# Edits to a minibinder against alkylmercury lyase

The target was alkylmercury lyase from Actinomycetes.

Target sequence: MKPAPVTIELLYVPDCPLVDRVRTTLRKCLSHMDIPVDLLEHEGDYPSPTLVIDGLDVTTGQPPTSQVCCRFDLPTADQITAALTTRQH

Starting binder sequence: QNFSDKELEGVAKFQIKQIKKKNLVGLSEDEVVEYNRDDLAVLDKKTRRKFIRFLKREYRKLKAAQ

Folding the sequences together gives this model.
Amino acid sequence: MKPAPVTIELLYVPDCPLVDRVRTTLRKCLSHMDIPVDLLEHEGDYPSPTLVIDGLDVTTGQPPTSQVCCRFDLPTADQITAALTTRQH
Amino acid sequence: QNFSDKELEGVAKFQIKQIKKKNLVGLSEDEVVEYNRDDLAVLDKKTRRKFIRFLKREYRKLKAAQ
């Protein structure tokens, strides 16, 4: 039986100056893991950038908020890896 | 995290656009810095100082265009 893809969502405002940093970190983490991923990007009115795995903001561990803002508390490689590893248990 | 100058400038531009959108152009420069205190708290001291410079520069540009 093949595992279902992990749904990962990236939320950001138009012209977000920091979203590429998150994409790069995520891509590096995934390159070291052999897991199926379904990556969805949502441009709109979000706390930006926000990375969501299994419905939870990777940085906060809580569901994402609806506040439109720019944030410097970006997900680290360790946080992304931990979120993906926890899911596979 | 080590943010580049381009990233810090981009965030500063976004934040000043939000100040304009919310009709907060009457704030002093020090009040604009305080408005962004949560973002500043995430940054180390050297990066925070750079970001404050970009914020003030972008705010002055906004006010000059009024």
């Amino acid at each position: 039986m093949k595992p279902a893809p992990v749904t990962i969502e990236l939320l950001y405002v138009p012209d977000c100056p920091l979203v590429d940093r998150v994409r790069t970190t995520l891509r590096k983490c995934l390159s070291h893991m052999d897991i199926p991923v379904d990556l969805l990007e949502h441009e709109g009115d979000y706390p930006s950038p926000t990375l969501v795995i299994d419905g939870l903001d990777v940085t906060t561990g809580q569901p994402p908020t609806s506040q439109v803002c720019c944030r410097f508390d970006l997900p680290t490689a360790d946080q992304i890896t931990a979120a993906l590893t926890t899911r596979q248990h | 995290q080590n943010f580049s100058d381009k990233e810090l400038e981009g965030v500063a531009k976004f934040q000043i656009k939000q100040i304009k959108k919310k009709n907060l152009v009457g704030l002093s420069e020090d009040e604009v810095v305080e408005y962004n205190r949560d973002d500043l708290a995430v940054l180390d001291k050297k990066t925070r100082r750079k970001f404050i410079r970009f914020l003030k520069r972008e705010y002055r540009k906004l006010k000059a265009a009024q």

Every structure and every effect on binding reported here came from computation, not experiment.

## Trial 1: Glu7Arg, Leu43His

The binder received arginine in place of Glu7 and histidine in place of Leu43. Glu7 had touched target Leu18 and formed a salt bridge with target Arg21, while Leu43 had rested against target Phe72.

With these edits, predicted binding suffered greatly, and no reliable binding mode emerged. Arginine probably turned attraction to Arg21 into repulsion, while histidine made a hydrophobic contact more polar.

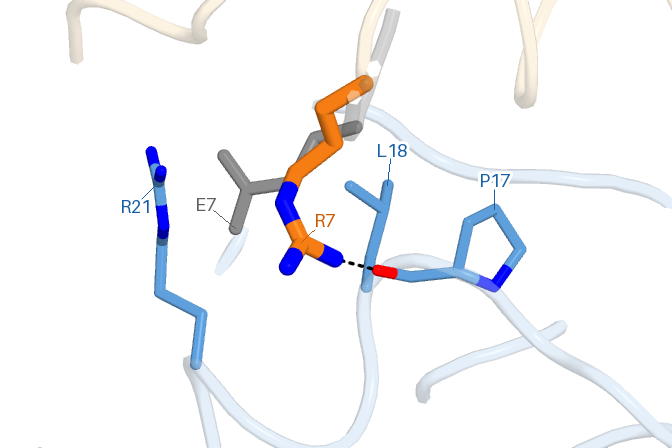
Glu7Arg, with the old side chain gray, the new one orange, and target Pro17, Leu18 and Arg21 blue. Each close-up shows one of several predicted models, with close polar atoms joined by dashes; the text follows the consensus of the predictions, so the two can differ.

## Trial 2: Phe3Trp, Val11His

Tryptophan stood in place of Phe3 and histidine in place of Val11. Both original residues had touched target Leu18 and Phe72; Phe3 also reached target Arg21 and Leu74, and Val11 target Pro17 and Cys70.

The pair was predicted to weaken binding severely. The binder could not be placed with confidence, perhaps because the larger side chains crowded their shared surface.

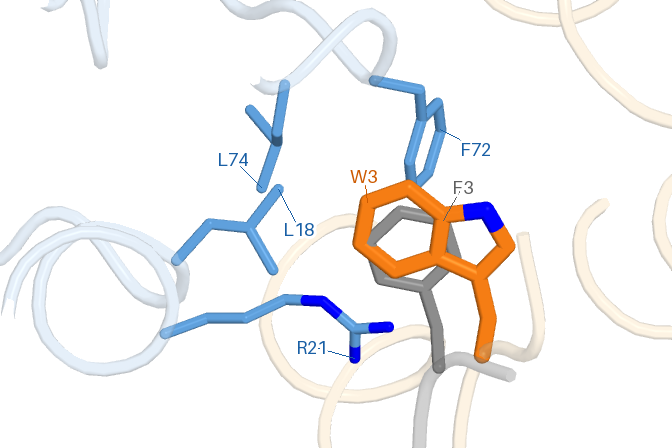
Phe3Trp beside target Leu18, Arg21, Phe72 and Leu74.

## Trial 3: Glu7Lys, Leu43Ala

Lysine in place of Glu7 and alanine in place of Leu43 altered partners of target Arg21 and Phe72, respectively.

This mutant was expected to bind far less avidly than the current lead, still the starting design. Its placement was uncertain. Charge reversal was again a plausible cause, as was alanine's short reach.

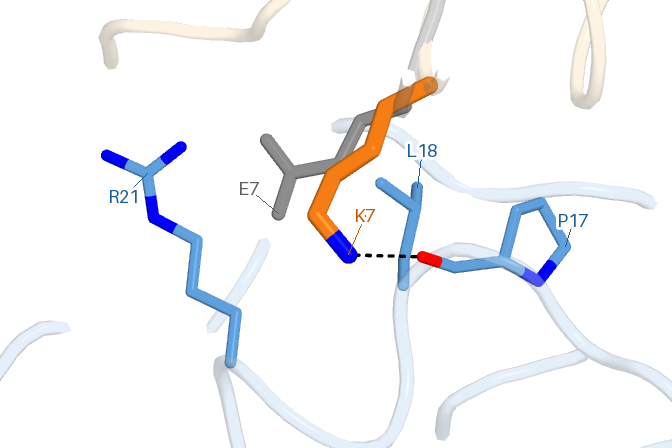
Glu7Lys near target Pro17, Leu18 and Arg21.

## Trial 4: Glu7Leu, Val11Thr, Asp39Leu

This trial put leucine in place of Glu7, threonine in place of Val11 and leucine in place of Asp39. On the binder's first helix, Glu7 had paired with target Arg21 and Val11 had met target Pro17, Leu18, Cys70 and Phe72. Asp39, on the second helix, had lain against Phe72.

The predicted affinity exceeded that of the current lead, and all three edits were kept. Leu39 covered target Cys70, Arg71 and Phe72, whereas Leu7 retained only Leu18, and Thr11 only Pro17 and Phe72. Exchanging a carboxylate for hydrocarbon beside an aromatic ring may have outweighed the lost salt bridge.

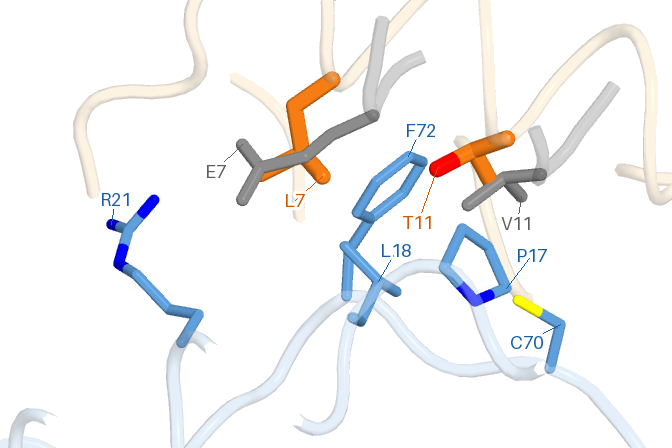
Val11Thr and Glu7Leu with target Pro17, Leu18, Arg21, Cys70 and Phe72.

## Trial 5: Phe3Leu, Leu7Tyr, Leu8Phe

Leucine went in place of Phe3, tyrosine in place of Leu7 and phenylalanine in place of Leu8. Together, the old residues had covered target Leu18, Arg21, Phe72 and Leu74.

Modelled binding was greatly impaired. The binder sat differently, with Leu3 at target Asp15 and Pro17, Tyr7 at target Val13, Cys69 and Cys70, and Phe8 without a consistent partner. The reshaped face apparently no longer matched its original site.

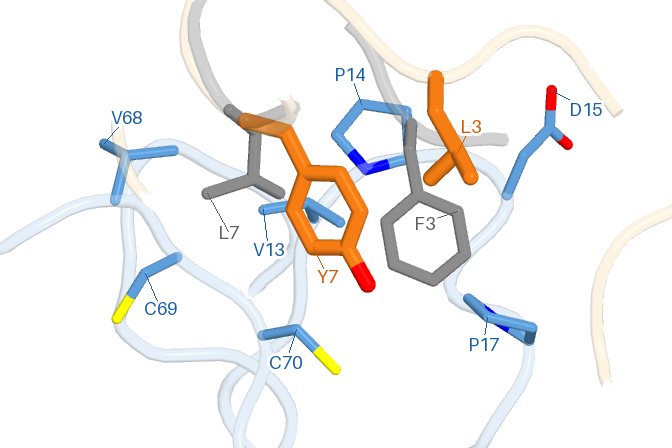
Phe3Leu and Leu7Tyr near target Val13, Asp15, Pro17, Cys69 and Cys70, with the old binder overlaid on the new pose.

## Trial 6: Phe3Tyr, Leu39Pro

The edits were tyrosine in place of Phe3, which had touched target Arg21, Phe72 and Leu74, and proline in place of Leu39, which had spanned target Cys70 to Phe72.

Here predicted binding suffered heavily, leaving no dependable model of the complex. Proline may have distorted the second helix, and tyrosine's hydroxyl may have been costly to bury.

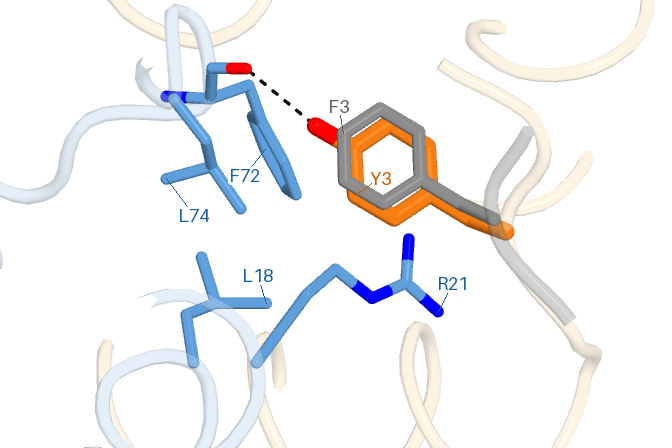
Phe3Tyr among target Leu18, Arg21, Phe72 and Leu74.

## Trial 7: Thr11Val, Asn36Phe, Leu39Gln

The binder carried valine in place of Thr11, phenylalanine in place of Asn36 and glutamine in place of Leu39. Thr11 had touched target Pro17 and Phe72, and Leu39 target Cys70 to Phe72; Asn36 had made no lasting contact.

The combination weakened predicted binding. Val11 added target Leu18 and Phe36 remained unengaged, but Gln39 merely grazed the target loop, and binder Phe3 lost target Arg21. Poorer nonpolar packing at position 39 was a likely cost.

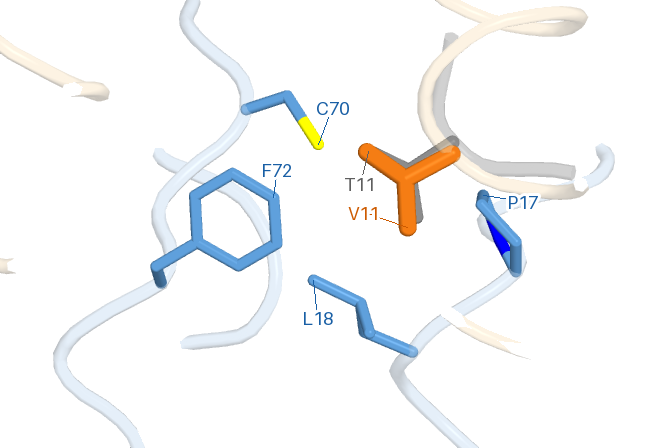
Thr11Val facing target Pro17, Leu18, Cys70 and Phe72.

## Trial 8: Phe14Asn, Leu43Phe

Asparagine in place of Phe14 accompanied phenylalanine in place of Leu43. Phe14 had lain over target Val13, Asp15 and Pro17, and Leu43 against target Phe72.

The mutant was expected to bind much less avidly than the current lead, and it had no well-defined position on the target. Losing a broad aromatic surface, or crowding Phe72, could have been responsible.

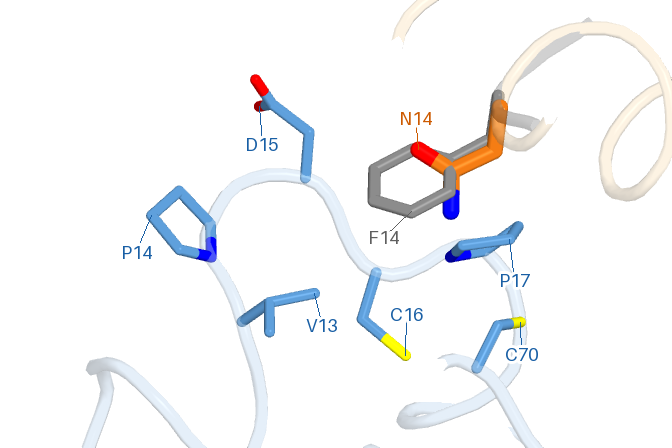
Phe14Asn near target Val13, Asp15 and Pro17, with the variant overlaid on the earlier design's pose.

## Trial 9: Leu7Glu, Val42Pro

Glutamate went in place of Leu7, a neighbour of target Leu18, and proline in place of Val42, a loop residue touching target Phe72 and Asp73.

The computed affinity surpassed that of the current lead, which this variant replaced. Glu7 kept Leu18 and restored the salt bridge to target Arg21, and binder Phe3 regained Leu18. Pro42 kept valine's partners. Charge pairing and a stiffer loop may both have helped.

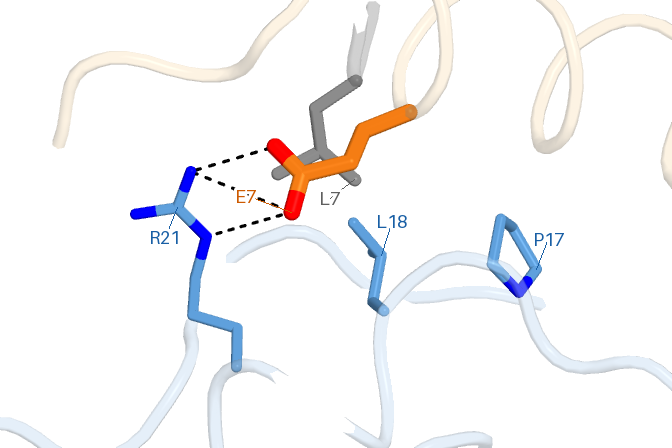
Leu7Glu beside target Pro17, Leu18 and Arg21.

## Trial 10: Gln15Lys, Leu39Asn

This trial set lysine in place of Gln15 and asparagine in place of Leu39. Gln15 had hydrogen-bonded to the backbone of target Cys70, and Leu39 had covered target Cys70 to Phe72.

Predicted binding was sharply impaired. Lys15 only brushed Cys70, while Asn39 bonded to that backbone and still touched Phe72. Binder Gln18 also bonded to the backbone of target Val68, but these gains apparently could not repay the lost packing and original bond.

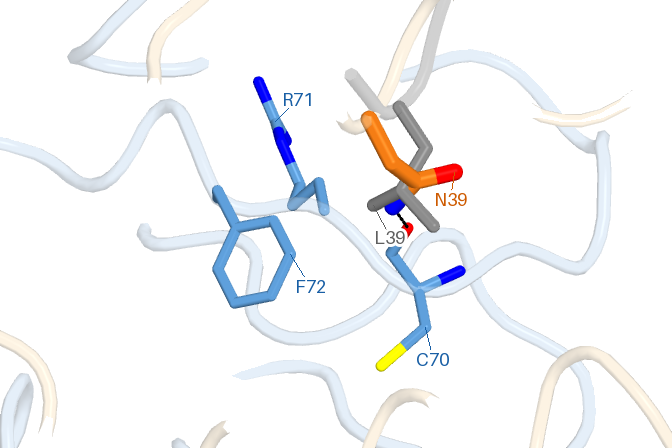
Leu39Asn against target Cys70, Arg71 and Phe72.

## Trial 11: Phe14Leu, Leu43Trp

Leucine stood in place of Phe14, by now against target Val13, Cys69 and Cys70, and tryptophan in place of Leu43, beside target Phe72.

Under these edits, modelled binding suffered badly. Leu14 exchanged Cys69 for target Pro17. Trp43 kept Phe72, but binder Pro42 lost it, and binder Gln1 and Gln15 lost their hydrogen bonds to the target backbone. The bulky indole may have displaced its neighbours.

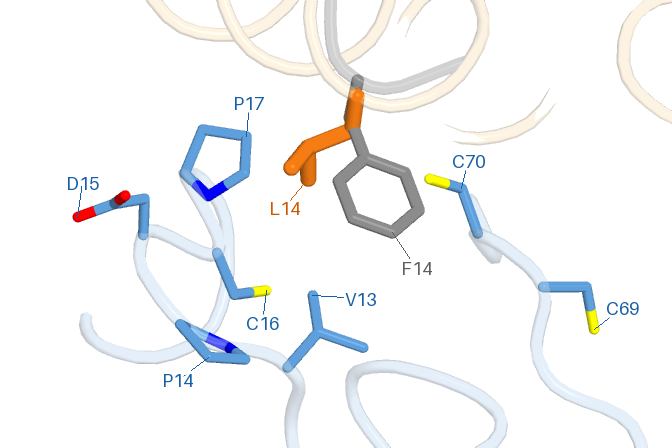
Phe14Leu with target Val13, Pro17, Cys69 and Cys70.

## Trial 12: Leu39Glu, Pro42Val

Glutamate in place of Leu39 came with valine in place of Pro42. The old pair had covered the target loop from Cys70 to Asp73.

The edits were predicted to weaken binding. Val42 matched proline's contacts, but Glu39 held only target Phe72, and binder Gln15 lost its hydrogen bond. A carboxylate probably suited this nonpolar spot poorly, although a looser binder loop could have contributed.

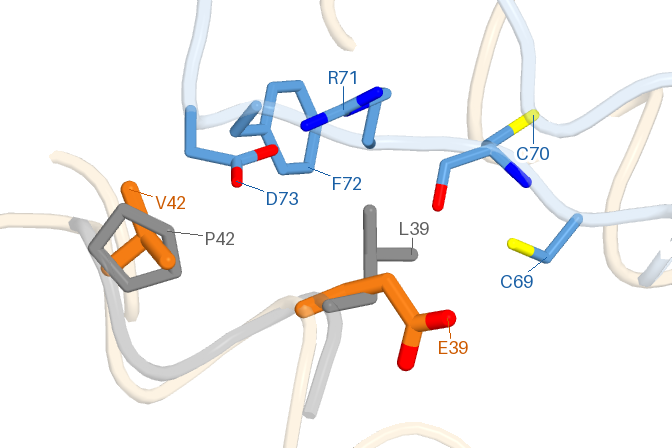
Leu39Glu and Pro42Val along target Cys69 to Asp73.

## Trial 13: Gln1Glu, Phe3Arg

The binder received glutamate in place of Gln1, which had hydrogen-bonded to the backbone of target Leu74, and arginine in place of Phe3, which had nestled among target Leu18, Arg21, Phe72 and Leu74.

This mutant was predicted to bind far less avidly than the current lead. Glu1 scarcely reached Arg21, and Arg3 engaged only Phe72, through packing and a bond to its backbone. A charged side chain seemed a poor substitute for a ring among hydrophobic neighbours.

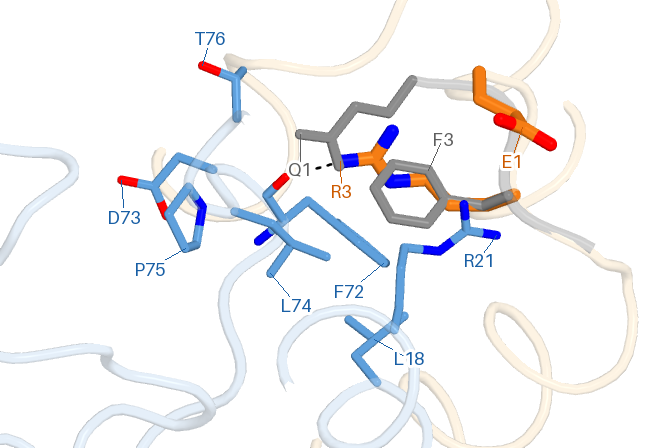
Phe3Arg and Gln1Glu near target Leu18, Arg21, Phe72 and Leu74.

## Trial 14: Thr11Val, Leu39Val

Valine went in place of both Thr11 and Leu39. Each had touched target Cys70 and Phe72, with Leu39 also reaching target Arg71.

The expected affinity exceeded that of the current lead, and both edits were carried forward. Val11 added target Leu18, and binder Glu7 gained packing against target Arg21, while Val39 kept only Phe72. Trading threonine's hydroxyl for a methyl plausibly suited the hydrophobic patch; the contacts did not explain any benefit from Val39.

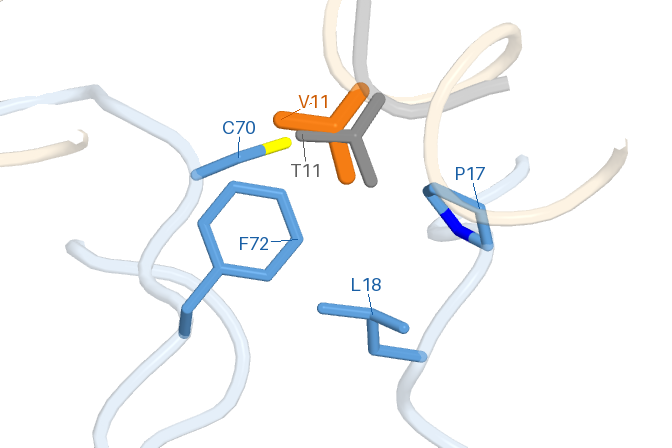
Thr11Val among target Pro17, Leu18, Cys70 and Phe72.

## Trial 15: Phe14Trp, Val39Tyr

Tryptophan in place of Phe14 was paired with tyrosine in place of Val39. Phe14 had touched target Val13, Cys69 and Cys70, and Val39 target Phe72.

Computed binding was severely impaired. Trp14 kept the same partners, but Tyr39 left Phe72 for target Cys69 and a hydrogen bond to target Gln67. Binder Gln15 lost its bond to Cys70, suggesting that the added bulk disturbed the fit.

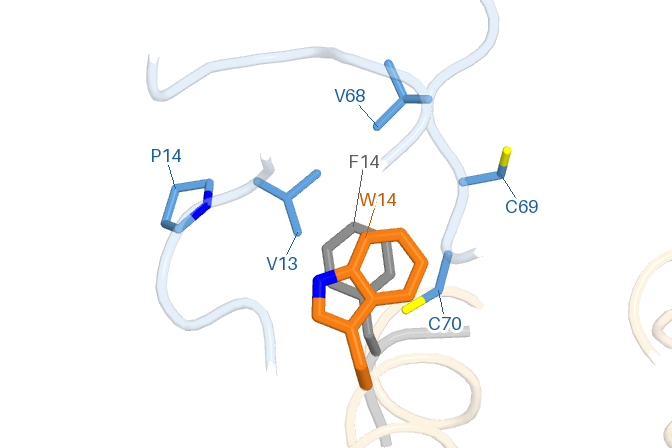
Phe14Trp beside target Val13, Cys69 and Cys70.

## Trial 16: Ser28Thr, Val39Lys, Phe51His

The edits were threonine in place of Ser28, lysine in place of Val39 and histidine in place of Phe51. Ser28, in a loop, had lacked a regular target partner; Val39 and third-helix Phe51 had both touched target Phe72.

Predicted binding suffered. Thr28 remained unengaged and His51 kept Phe72, but Lys39 turned to target Gln67 and Cys69, and binder Gln15 again lost its hydrogen bond. Although binder Leu40 now reached Phe72, that ring's surroundings had probably become too polar.

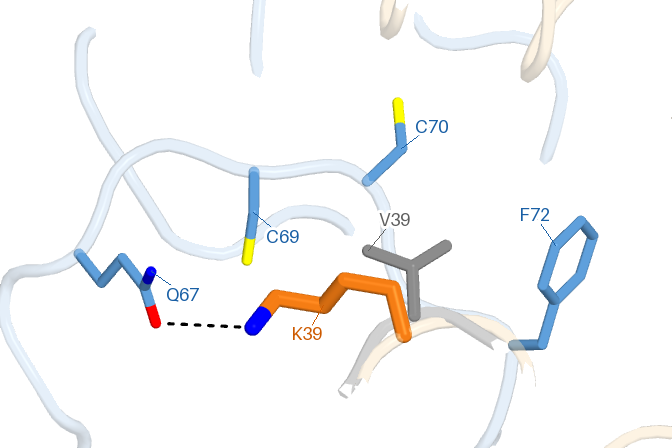
Val39Lys with target Gln67, Cys69, Cys70 and Phe72.

## What the predictions favored

The best design was that of trial 14: QNFSDKELEGVAKFQIKQIKKKNLVGLSEDEVVEYNRDVLAPLDKKTRRKFIRFLKREYRKLKAAQ

It differed from the start only by valine in place of Asp39 and proline in place of Val42, yet was predicted to bind far better, through a confidently modelled interface.

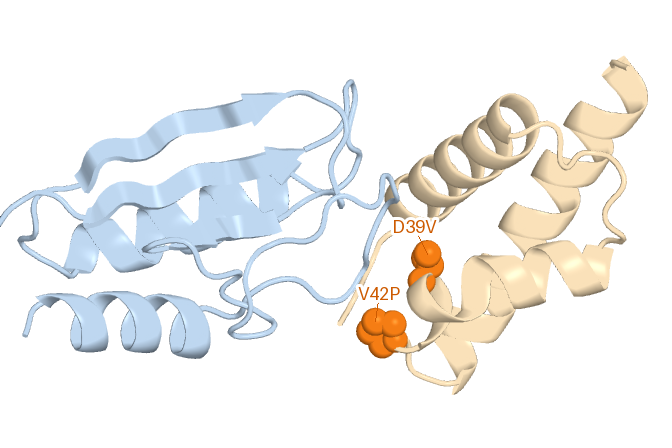
The whole final complex, with the target pale blue, the binder pale orange and the side chains that differ from the start as orange spheres.

The predictions favored a hydrophobic enclosure for target Phe72, built from binder Phe3, Leu8, Val11, Val39, Pro42, Leu43 and Phe51, with binder Phe14 covering target Val13, Cys69 and Cys70. Position 39 did best with an aliphatic side chain, valine or leucine. Polar contacts completed the site: binder Glu7 and the backbone of binder Asn2 engaged target Arg21, and binder Gln15 bonded to the backbone of target Cys70.

They disfavored binders with a positive charge at position 7, a polar, charged or proline residue at 39, or any tested replacement of Phe3, Phe14 or Leu43. Because edits always came in groups, each preference remained an inference, but new hydrogen bonds repeatedly appeared to be a poor exchange for nonpolar packing.